Side-chain substitutions in a nanobody designed against ribosomal protein bL21

The target is large ribosomal subunit protein bL21: MYAVIATGGKQVRVAEGQQVHVELLGLEQGASVDFTPVLVVDGDTVLATPTQLAGSKVSGRIVGSAAGPKINGFTYKRRTNQRRRYGHRQHYQVVEITSIAKG

The starting nanobody, numbered sequentially along its chain, is: QLQLVESGGGLVQAGGSMRLSCAASGSIDDYWVGWHRQAPGKQRELVAAIRDGITYYDDSVKGRFTISRDNTKNTVYLQMNSLKVEDTAVYYCARSDERYPYEFDYWGQGTQVTVSS

The two are predicted to dock like this:
């Protein structure tokens, strides 16, 4: 069984246990997030319409970061635009898919 | 430019339900919109957040609160069920900035939620 989720303007195929990189809120490791799937495929069964997908959910857990840790107590007010021009800010967290539930 | 207007707060008895609304005057597509709360004497905390089809809930509200979005109304909702006295706070709607997606730069005025025993 696999699902397709929409993230970052892309559609990504996922299965339970797969890791995906998602731009999130800098959540703590171990935090849970949910995705509303746009497609679920379970063998010959395909759920593709909102009615068919009702109650379906893709669950994940933060297991790492592609950009480093969340900012901890050192967030300053913006000085100049220097950080925007100079710094490449990685905003991705690594999410392990823990379950795919059909509605 | 962007305005966020909260509504739906008020007084409710413990165990009750309430729905908060956050109407946005500008785009919230591809941005995080979060509900935050601040109880007297406490720091503001993120309660729930939504970005398109992705949702997050703080452990203290998971299973009781539901965040959702109505695409036809450009409005984000927080459905609060099984309310507890500890949920009493001013609730704020906020949107992220594209540069710091884990920081909320645009804030509404807040709406008071009071849960009585």
């Amino acid at each position: 069984m696999y699902a397709v989720i929409a993230t970052g303007g892309k559609q990504v195929r996922v299965a339970e246990g797969q890791q995906v990189h998602v731009e999130l809120l800098g959540l703590e490791q171990g935090a849970s997030v949910d995705f509303t799937p746009v497609l679920v495929v379970d063998g010959d069964t395909v759920l593709a319409t909102p009615t068919q997908l009702a109650g379906s959910k893709v669950s994940g857990r933060i297991v790492g970061s592609a950009a480093g840790p969340k900012i901890n107590g050192f967030t300053y007010k913006r000085r100049t635009n220097q950080r925007r021009r100079y710094g490449h800010r990685q905003h991705y967290q690594v999410v392990e898919i823990t379950s795919i539930a059909k509605g | 430019q962007l305005q966020l207007v909260e509504s739906g707060g008020g007084l409710v008895q413990a165990g009750g339900s309430m729905r908060l609304s956050c109407a946005a005057s500008g785009s919230i597509d591809d941005y995080w919109v979060g509900w935050h709360r601040q109880a007297p004497g406490k720091q503001r905390e993120l309660v729930a957040a939504i970005r398109d089809g992705i949702t997050y809930y703080d452990d203290s509200v998971k299973g009781r609160f539901t965040i959702s979005r109505d695409n036809t109304k450009n409005t984000v909702y927080l459905q609060m069920n099984s309310l507890k006295v500890e949920d009493t706070a001013v609730y704020y709607c906020a949107r992220s900035d594209e540069r710091y997606p884990y920081e909320f730069d645009y804030w509404g005025q807040g709406t008071q939620v009071t849960v009585s025993s």

All structures and effects on binding described here are computed, and none has been tested by experiment.

The G53L/Y56H mutant is predicted to gain affinity over the starting design. In the binder's CDR2 loop, Leu53 keeps the glycine's backbone hydrogen bond to target Thr36 and adds packing against it. His56 still rests on target Leu27 but trades the tyrosine's contact with Val33 for a hydrogen bond to the Ser32 backbone. The binder shifts, separating its Trp32 from target Leu24 and its Tyr102 and Phe104 from target Leu25. Either new contact could help outweigh these losses, and the mutant becomes the parent sequence.

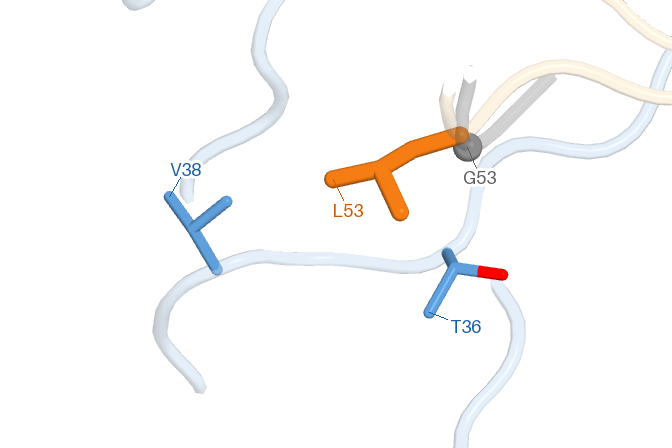
G53L near target Thr36 and Val38, with the old side chain in gray, the new one in orange and target residues in blue. These views use one predicted model apiece and draw its polar contacts as dashes; a bond that most other predictions lack is treated as absent in the text.

If W32H/I54Y is made, binding is expected to be far poorer. In the parent sequence, Trp32 of CDR1 lies against target Leu25, and Ile54 of CDR2 against target Phe35. The mutant cannot be placed reliably on the target, so its contacts are unknown. A smaller, more polar histidine may cover the leucine poorly, or tyrosine may be too bulky for the isoleucine's place. Neither swap is kept.

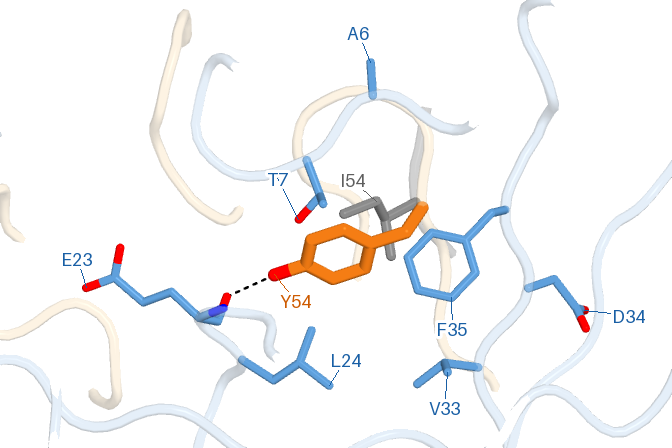
I54Y among target residues including Leu24, Val33 and Phe35.

L53T/E103K gives no appreciable change in predicted binding. Binder Thr53 retains the backbone bond to target Thr36 without the leucine's packing, while position 103 in CDR3 finds no lasting partner with either charge. In a shifted pose, binder Arg51 bonds to the backbone of target Leu24, and binder Pro101 and Tyr102 meet target Leu25 and Leu27, respectively. These additions may offset the lost packing. The parent sequence stands.

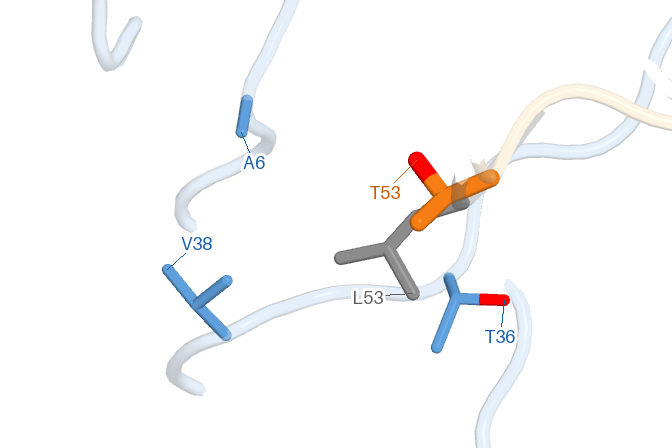
L53T beside target Ala6, Thr36 and Val38.

The computed outcome for H56Y/Y100N, relative to the parent sequence, is a wash. Binder Tyr56 stays against target Leu27 but lacks the histidine's bond to Ser32, and Asn100 in CDR3 gives up only a glancing contact with target Arg84. As the binder moves, its Trp32 and Ile54 reach target Leu24 and its Tyr102 reaches Leu25, so nonpolar contact may compensate for the missing bond. The swaps are set aside.

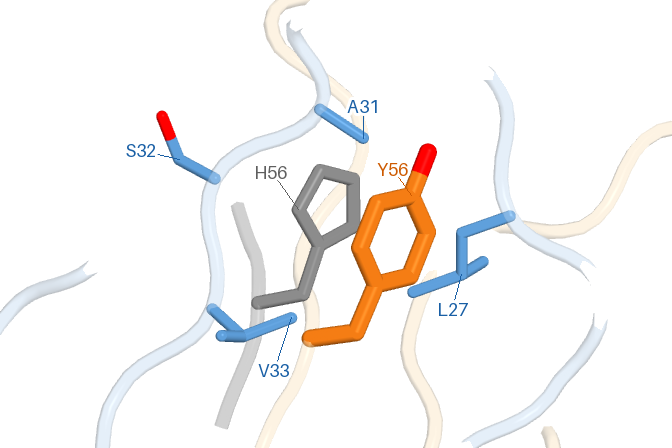
H56Y with target Leu27, Ala31, Ser32 and Val33.

The Y100D/Y102N mutant is predicted to keep about the affinity of the parent sequence. Binder Asp100 loses the tyrosine's marginal contact with target Arg84. At binder position 102, packing against target Leu24 gives way to contact with Gly26 and a hydrogen bond to its backbone, a natural partner for asparagine's amide. Neither CDR3 ring appears essential in this setting, but the swaps are not carried forward.

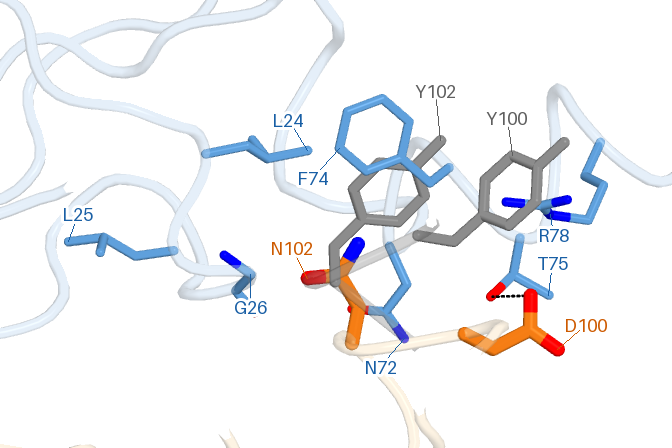
Y102N and Y100D with target residues including Leu24, Leu25, Gly26 and Arg78.

If I54P/E103M is made, modelled binding is far poorer. No dependable structure of the complex emerges. In the parent sequence, Ile54 contacts target Phe35, whereas Glu103 has no steady partner, which makes the proline the likelier cause. It offers less nonpolar reach and could distort the backbone between binder residues 53 and 55, both of which hydrogen-bond to a target strand. Both swaps are discarded.

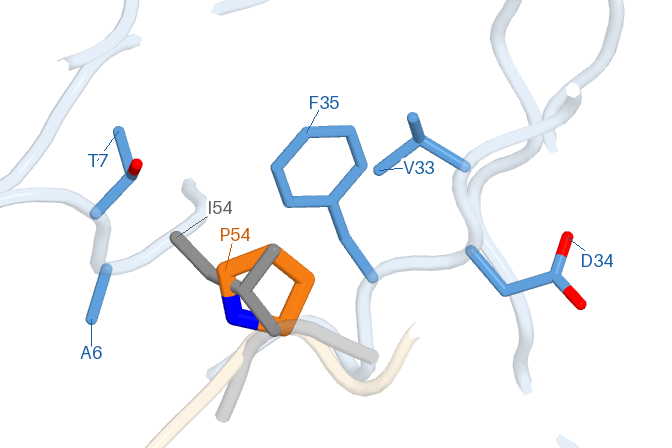
I54P near target Val33, Asp34 and Phe35.

T55H/P101I leaves predicted binding essentially unchanged. His55 in CDR2 preserves the threonine's backbone bond to target Asp34. In CDR3, Pro101 has no stable contact, but Ile101 forms a backbone bond with target Leu25 and lies against Gly26 and Leu27. The pose shifts, bringing framework Lys62 to target Ser32 and into a salt bridge with Asp34, while binder Arg99 pairs with target Glu23. The contacts do not explain the lack of a gain, and the parent sequence is retained.

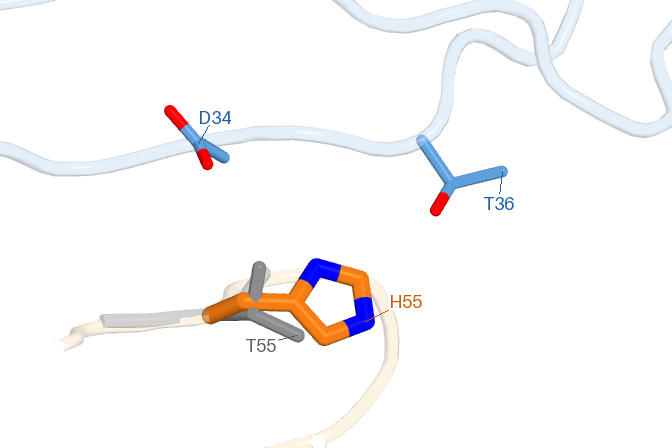
T55H beside target Asp34 and Thr36.

The predicted outcome for H56F/E103G, against the parent sequence, is a loss. Binder Phe56 contacts target Leu27 and Val33, but its ring has no polar atom to replace the histidine's bond to Ser32. Binder position 103 remains unengaged. In the altered pose, binder Trp32, Tyr100 and Tyr102 meet target Leu24, Glu23 and His88, respectively, while binder Arg51 loses its salt bridge to Glu23. The added packing may not repay the lost polar interactions, and the mutant is dropped.

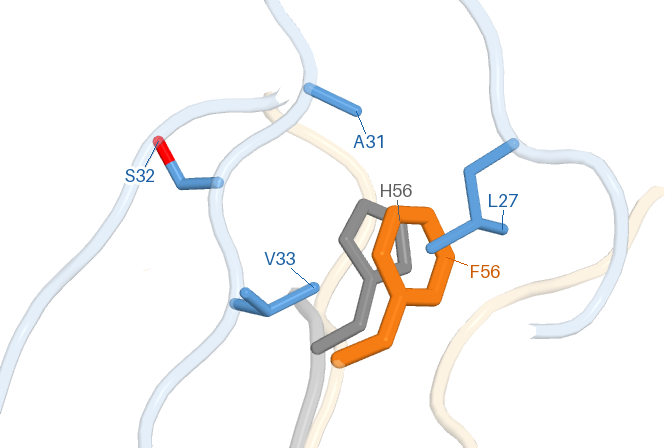
H56F with target Leu27, Ala31, Ser32 and Val33.

The L53D/Y102R mutant is expected to lose affinity. Although the pose shifts, binder Asp53 keeps the leucine's contacts with target Thr36 and adds a hydrogen bond, and binder Arg102 lies against target Leu24 as the tyrosine does. The contacts alone therefore give no explanation. One possibility is the cost of partly withdrawing charged groups from water without a countercharge. The parent sequence is unchanged.

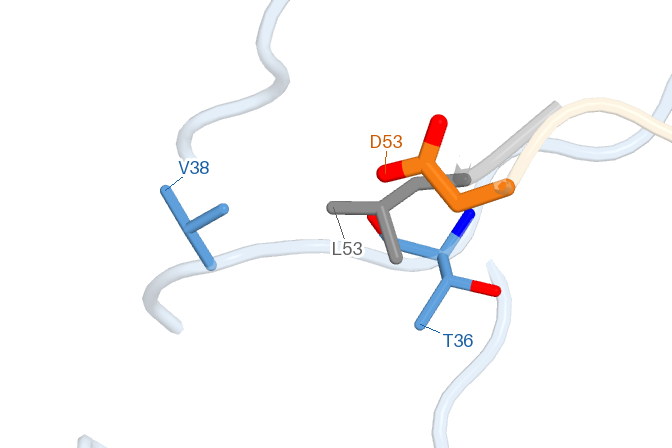
L53D beside target Thr36 and Val38.

If Y57N/P101M is made, binding is predicted to be better. Binder position 57 remains peripheral, grazing target Asp34 as tyrosine and both Ser32 and Asp34 as asparagine. Binder Met101, which has the amide hydrogen and flexible side chain that proline lacks, gains a backbone bond to target Leu25 and packing across Gly26 and Leu27. The binder also moves so that its Lys62 meets target Ser32, its Arg99 pairs with Glu23 and its Tyr100 rests on Leu24. Since Ile101 makes similar contacts without a gain, the benefit may depend on methionine's shape or on Asn57. This mutant becomes the parent sequence.

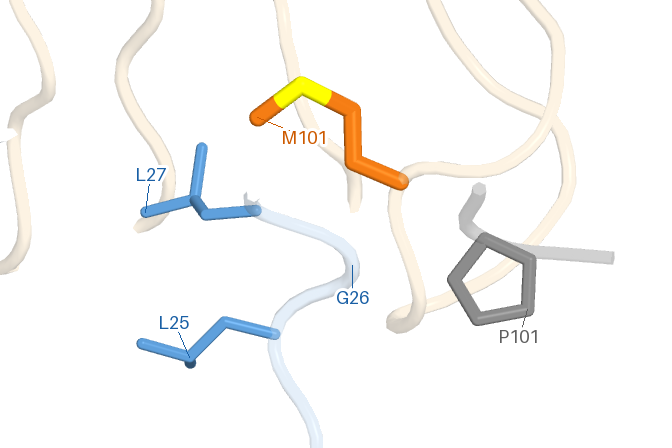
P101M with target Leu25, Gly26 and Leu27, the previous binder superimposed on the new pose.

E98G/Y100I yields a better predicted binder. Position 98 in CDR3 holds no steady contact before or after, and binder Ile100 touches only target Leu24, whereas the tyrosine also reaches Leu25. The contacts thus do not account for the gain. Glycine might let the loop settle more easily, removing a negative charge might ease approach to target Glu23, or isoleucine might fit more snugly. Both swaps enter the parent sequence.

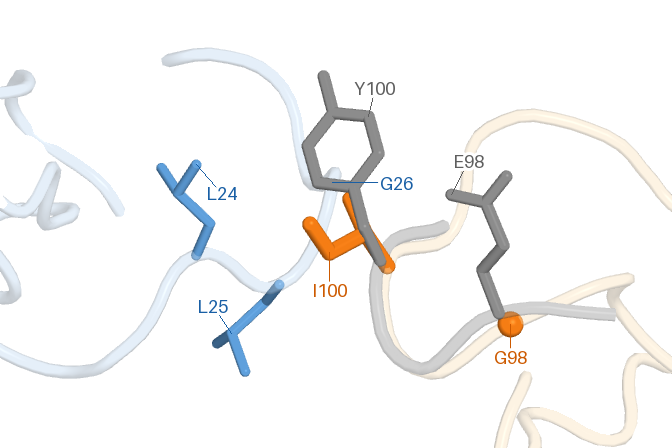
Y100I and E98G with target Leu24, Leu25 and Gly26.

The computed outcome for L53I/T55R, compared with this parent sequence, is a large loss. Both binder positions keep their backbone bonds to the target strand. Ile53 adds contact with target Phe35, and Arg55 adds packing against target Asp34 and a hydrogen bond to Thr36. These richer contacts do not explain the result, although a branched residue and a long, charged one might strain the pairing of the two backbones. Neither swap is adopted.

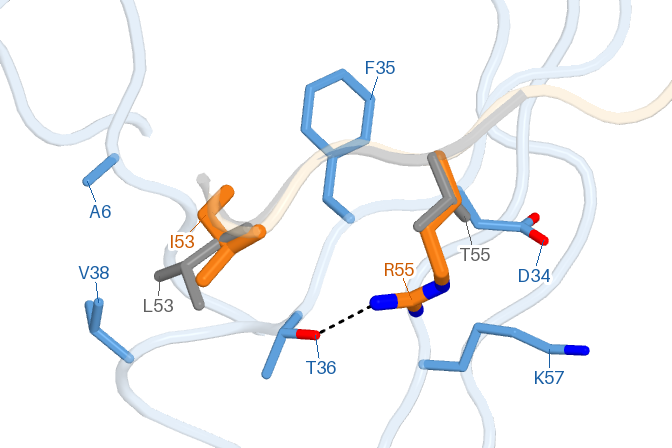
L53I and T55R with target residues including Asp34, Phe35, Thr36 and Lys57.

The R51L/L53K mutant is predicted to roughly match the parent sequence in affinity. Leu51 in CDR2 forfeits the arginine's salt bridge with target Glu23 and only brushes Leu25. Binder Lys53 maintains the backbone bond and packing at target Thr36, plausibly using its hydrocarbon stem in place of leucine. Binder Ile54 gains contact with target Leu25, which may help make up for the salt bridge. The parent sequence stays in place.

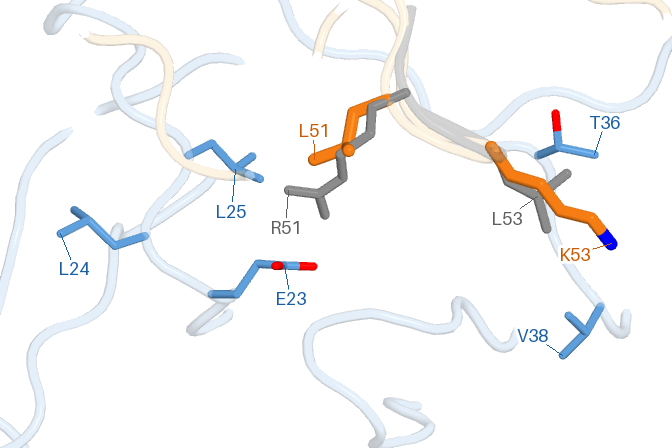
L53K and R51L with target residues including Glu23, Leu25 and Thr36.

If R51H/I100L is made, binding is expected to be much poorer. Binder His51 loses the salt bridge to target Glu23 and finds no replacement. Binder Leu100 extends beyond target Leu24 to Leu25 and Gly26, while binder Met101 loses its own contact with Gly26. Because the Leu51 mutant tolerates a missing salt bridge, the cause may be an uncompensated loss at position 51, disturbed CDR3 packing, or both. The mutant is not retained.

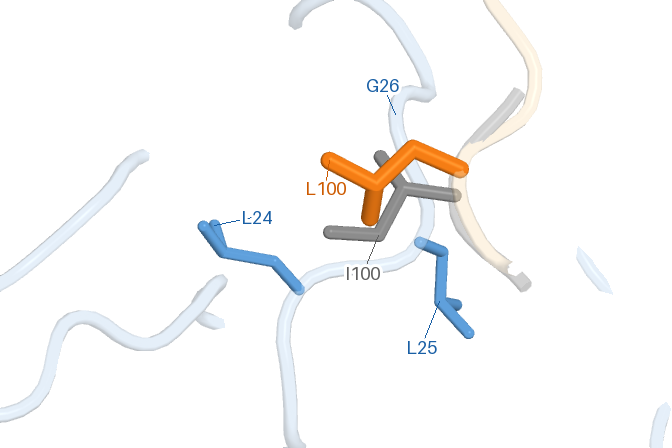
I100L beside target Leu24, Leu25 and Gly26.

L53G/H56Y makes a worse predicted binder. Both swaps restore starting residues. Binder Gly53 keeps its backbone bond to target Thr36 and gains a further hydrogen bond there, but has no side chain to pack. Binder Tyr56 contacts target Leu27 and Ala31 as histidine does, without bonding to Ser32. The result supports Leu53 and His56 as a pair without separating their contributions, and both remain in the parent sequence.

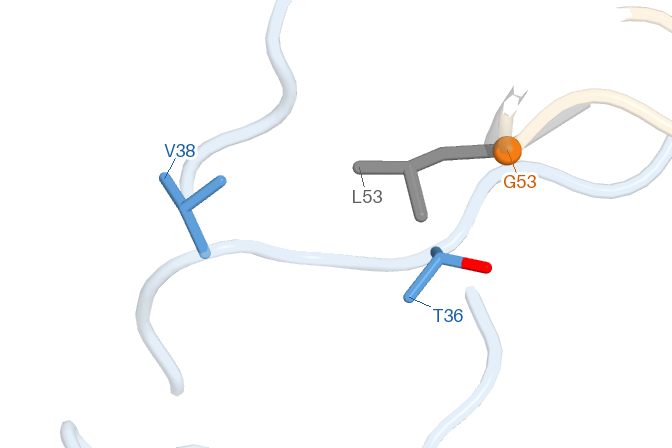
L53G beside target Thr36 and Val38.

The modelled outcome for H56Y/N57Y, with the parent sequence as reference, is a loss. Binder Tyr56 again preserves packing against target Leu27 and Ala31 while lacking the bond to Ser32. Binder position 57 only skims target Ser32 and Asp34 with either residue. The missing bond is a plausible cause, here without the extra packing seen in H56Y/Y100N, although Tyr57 may contribute. The swaps are not kept.

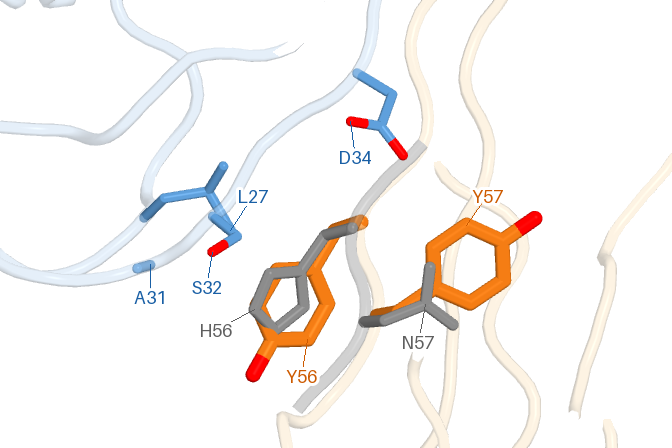
H56Y and N57Y with target Leu27, Ala31, Ser32 and Asp34.

The R51S/L53T mutant is predicted to lose a great deal of affinity. Short, uncharged Ser51 cannot replace the binder's salt bridge to target Glu23, while binder Thr53 keeps both bonding and packing at target Thr36. Binder Met101 also parts from target Gly26. The same combination of losses occurs with His51 but not Leu51, suggesting that the salt bridge matters most when nearby packing also weakens. The parent sequence is retained.

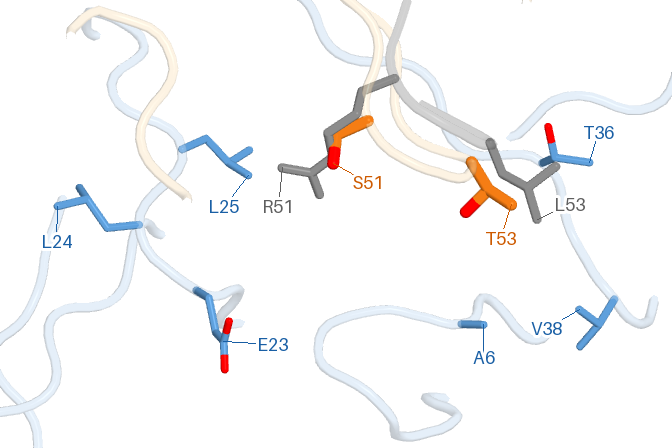
L53T and R51S with target residues including Glu23, Leu25 and Thr36.

If L53K/H56I is made, predicted binding is far poorer. Binder Lys53 preserves the leucine's contacts with target Thr36. Binder Ile56 stays against target Leu27, exchanges Ala31 for Val33 and loses the bond to Ser32. Since Lys53 is tolerated alongside Leu51, suspicion falls on isoleucine, which has neither histidine's flat ring nor its polar nitrogens, although this swap is not tested alone. The mutant is discarded.

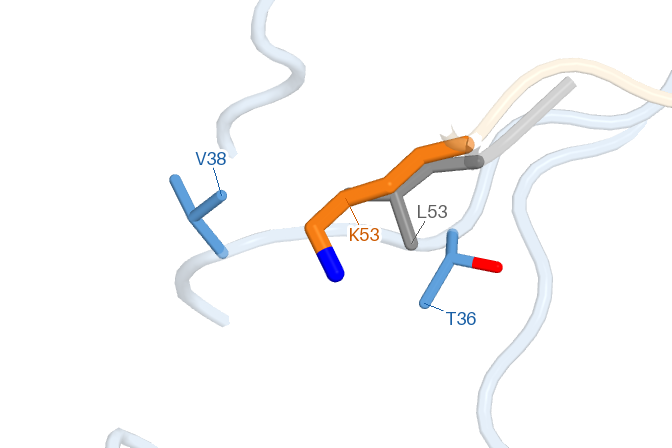
L53K beside target Thr36 and Val38.

The best design overall carries G53L/Y56H/Y57N/E98G/Y100I/P101M. Its interface is modelled with confidence, and it is predicted to bind far better than the starting nanobody.

Its sequence is: QLQLVESGGGLVQAGGSMRLSCAASGSIDDYWVGWHRQAPGKQRELVAAIRDLITHNDDSVKGRFTISRDNTKNTVYLQMNSLKVEDTAVYYCARSDGRIMYEFDYWGQGTQVTVSS

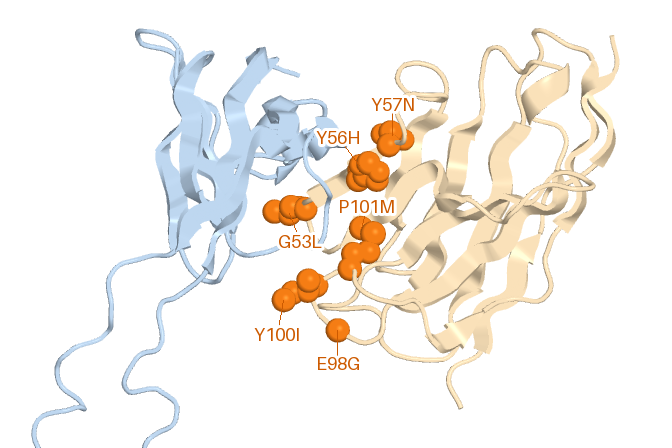
The final complex, with the target in pale blue, the binder in pale orange and side chains that differ from the start as orange spheres.

The predictions favor a binder whose CDR2 pairs with the target strand, joining the backbones of binder residues 53 and 55 to target Thr36 and Asp34. Leucine and threonine suit these positions, though lysine or threonine at 53 and histidine at 55 are tolerated in some combinations. Between them, Ile54 supplies a nonpolar partner for target Phe35. Binder position 56 appears best served by histidine, which both packs against target Leu27 and Ala31 and bonds to the backbone of Ser32, a residue also held by framework Lys62.

At the target loop from Glu23 to Leu27, the predictions favor nonpolar packing flanked by positive charge. Binder Trp32 covers target Leu25 and bonds to its backbone, binder Ile100 meets Leu24, and binder Met101 bonds to the Leu25 backbone while lying across Gly26 and Leu27. Binder Arg51 and Arg99 both pair with target Glu23.

Because the swaps come in pairs, individual cautions remain inferences. The predictions disfavor binders with proline at 54, histidine or serine at 51, or a purely nonpolar residue at 56, as well as the combinations W32H/I54Y, L53D/Y102R and L53I/T55R. Added contacts alone are a poor guide, and the favored design combines backbone pairing with side chains that appear to fit both the target's strand and its loop.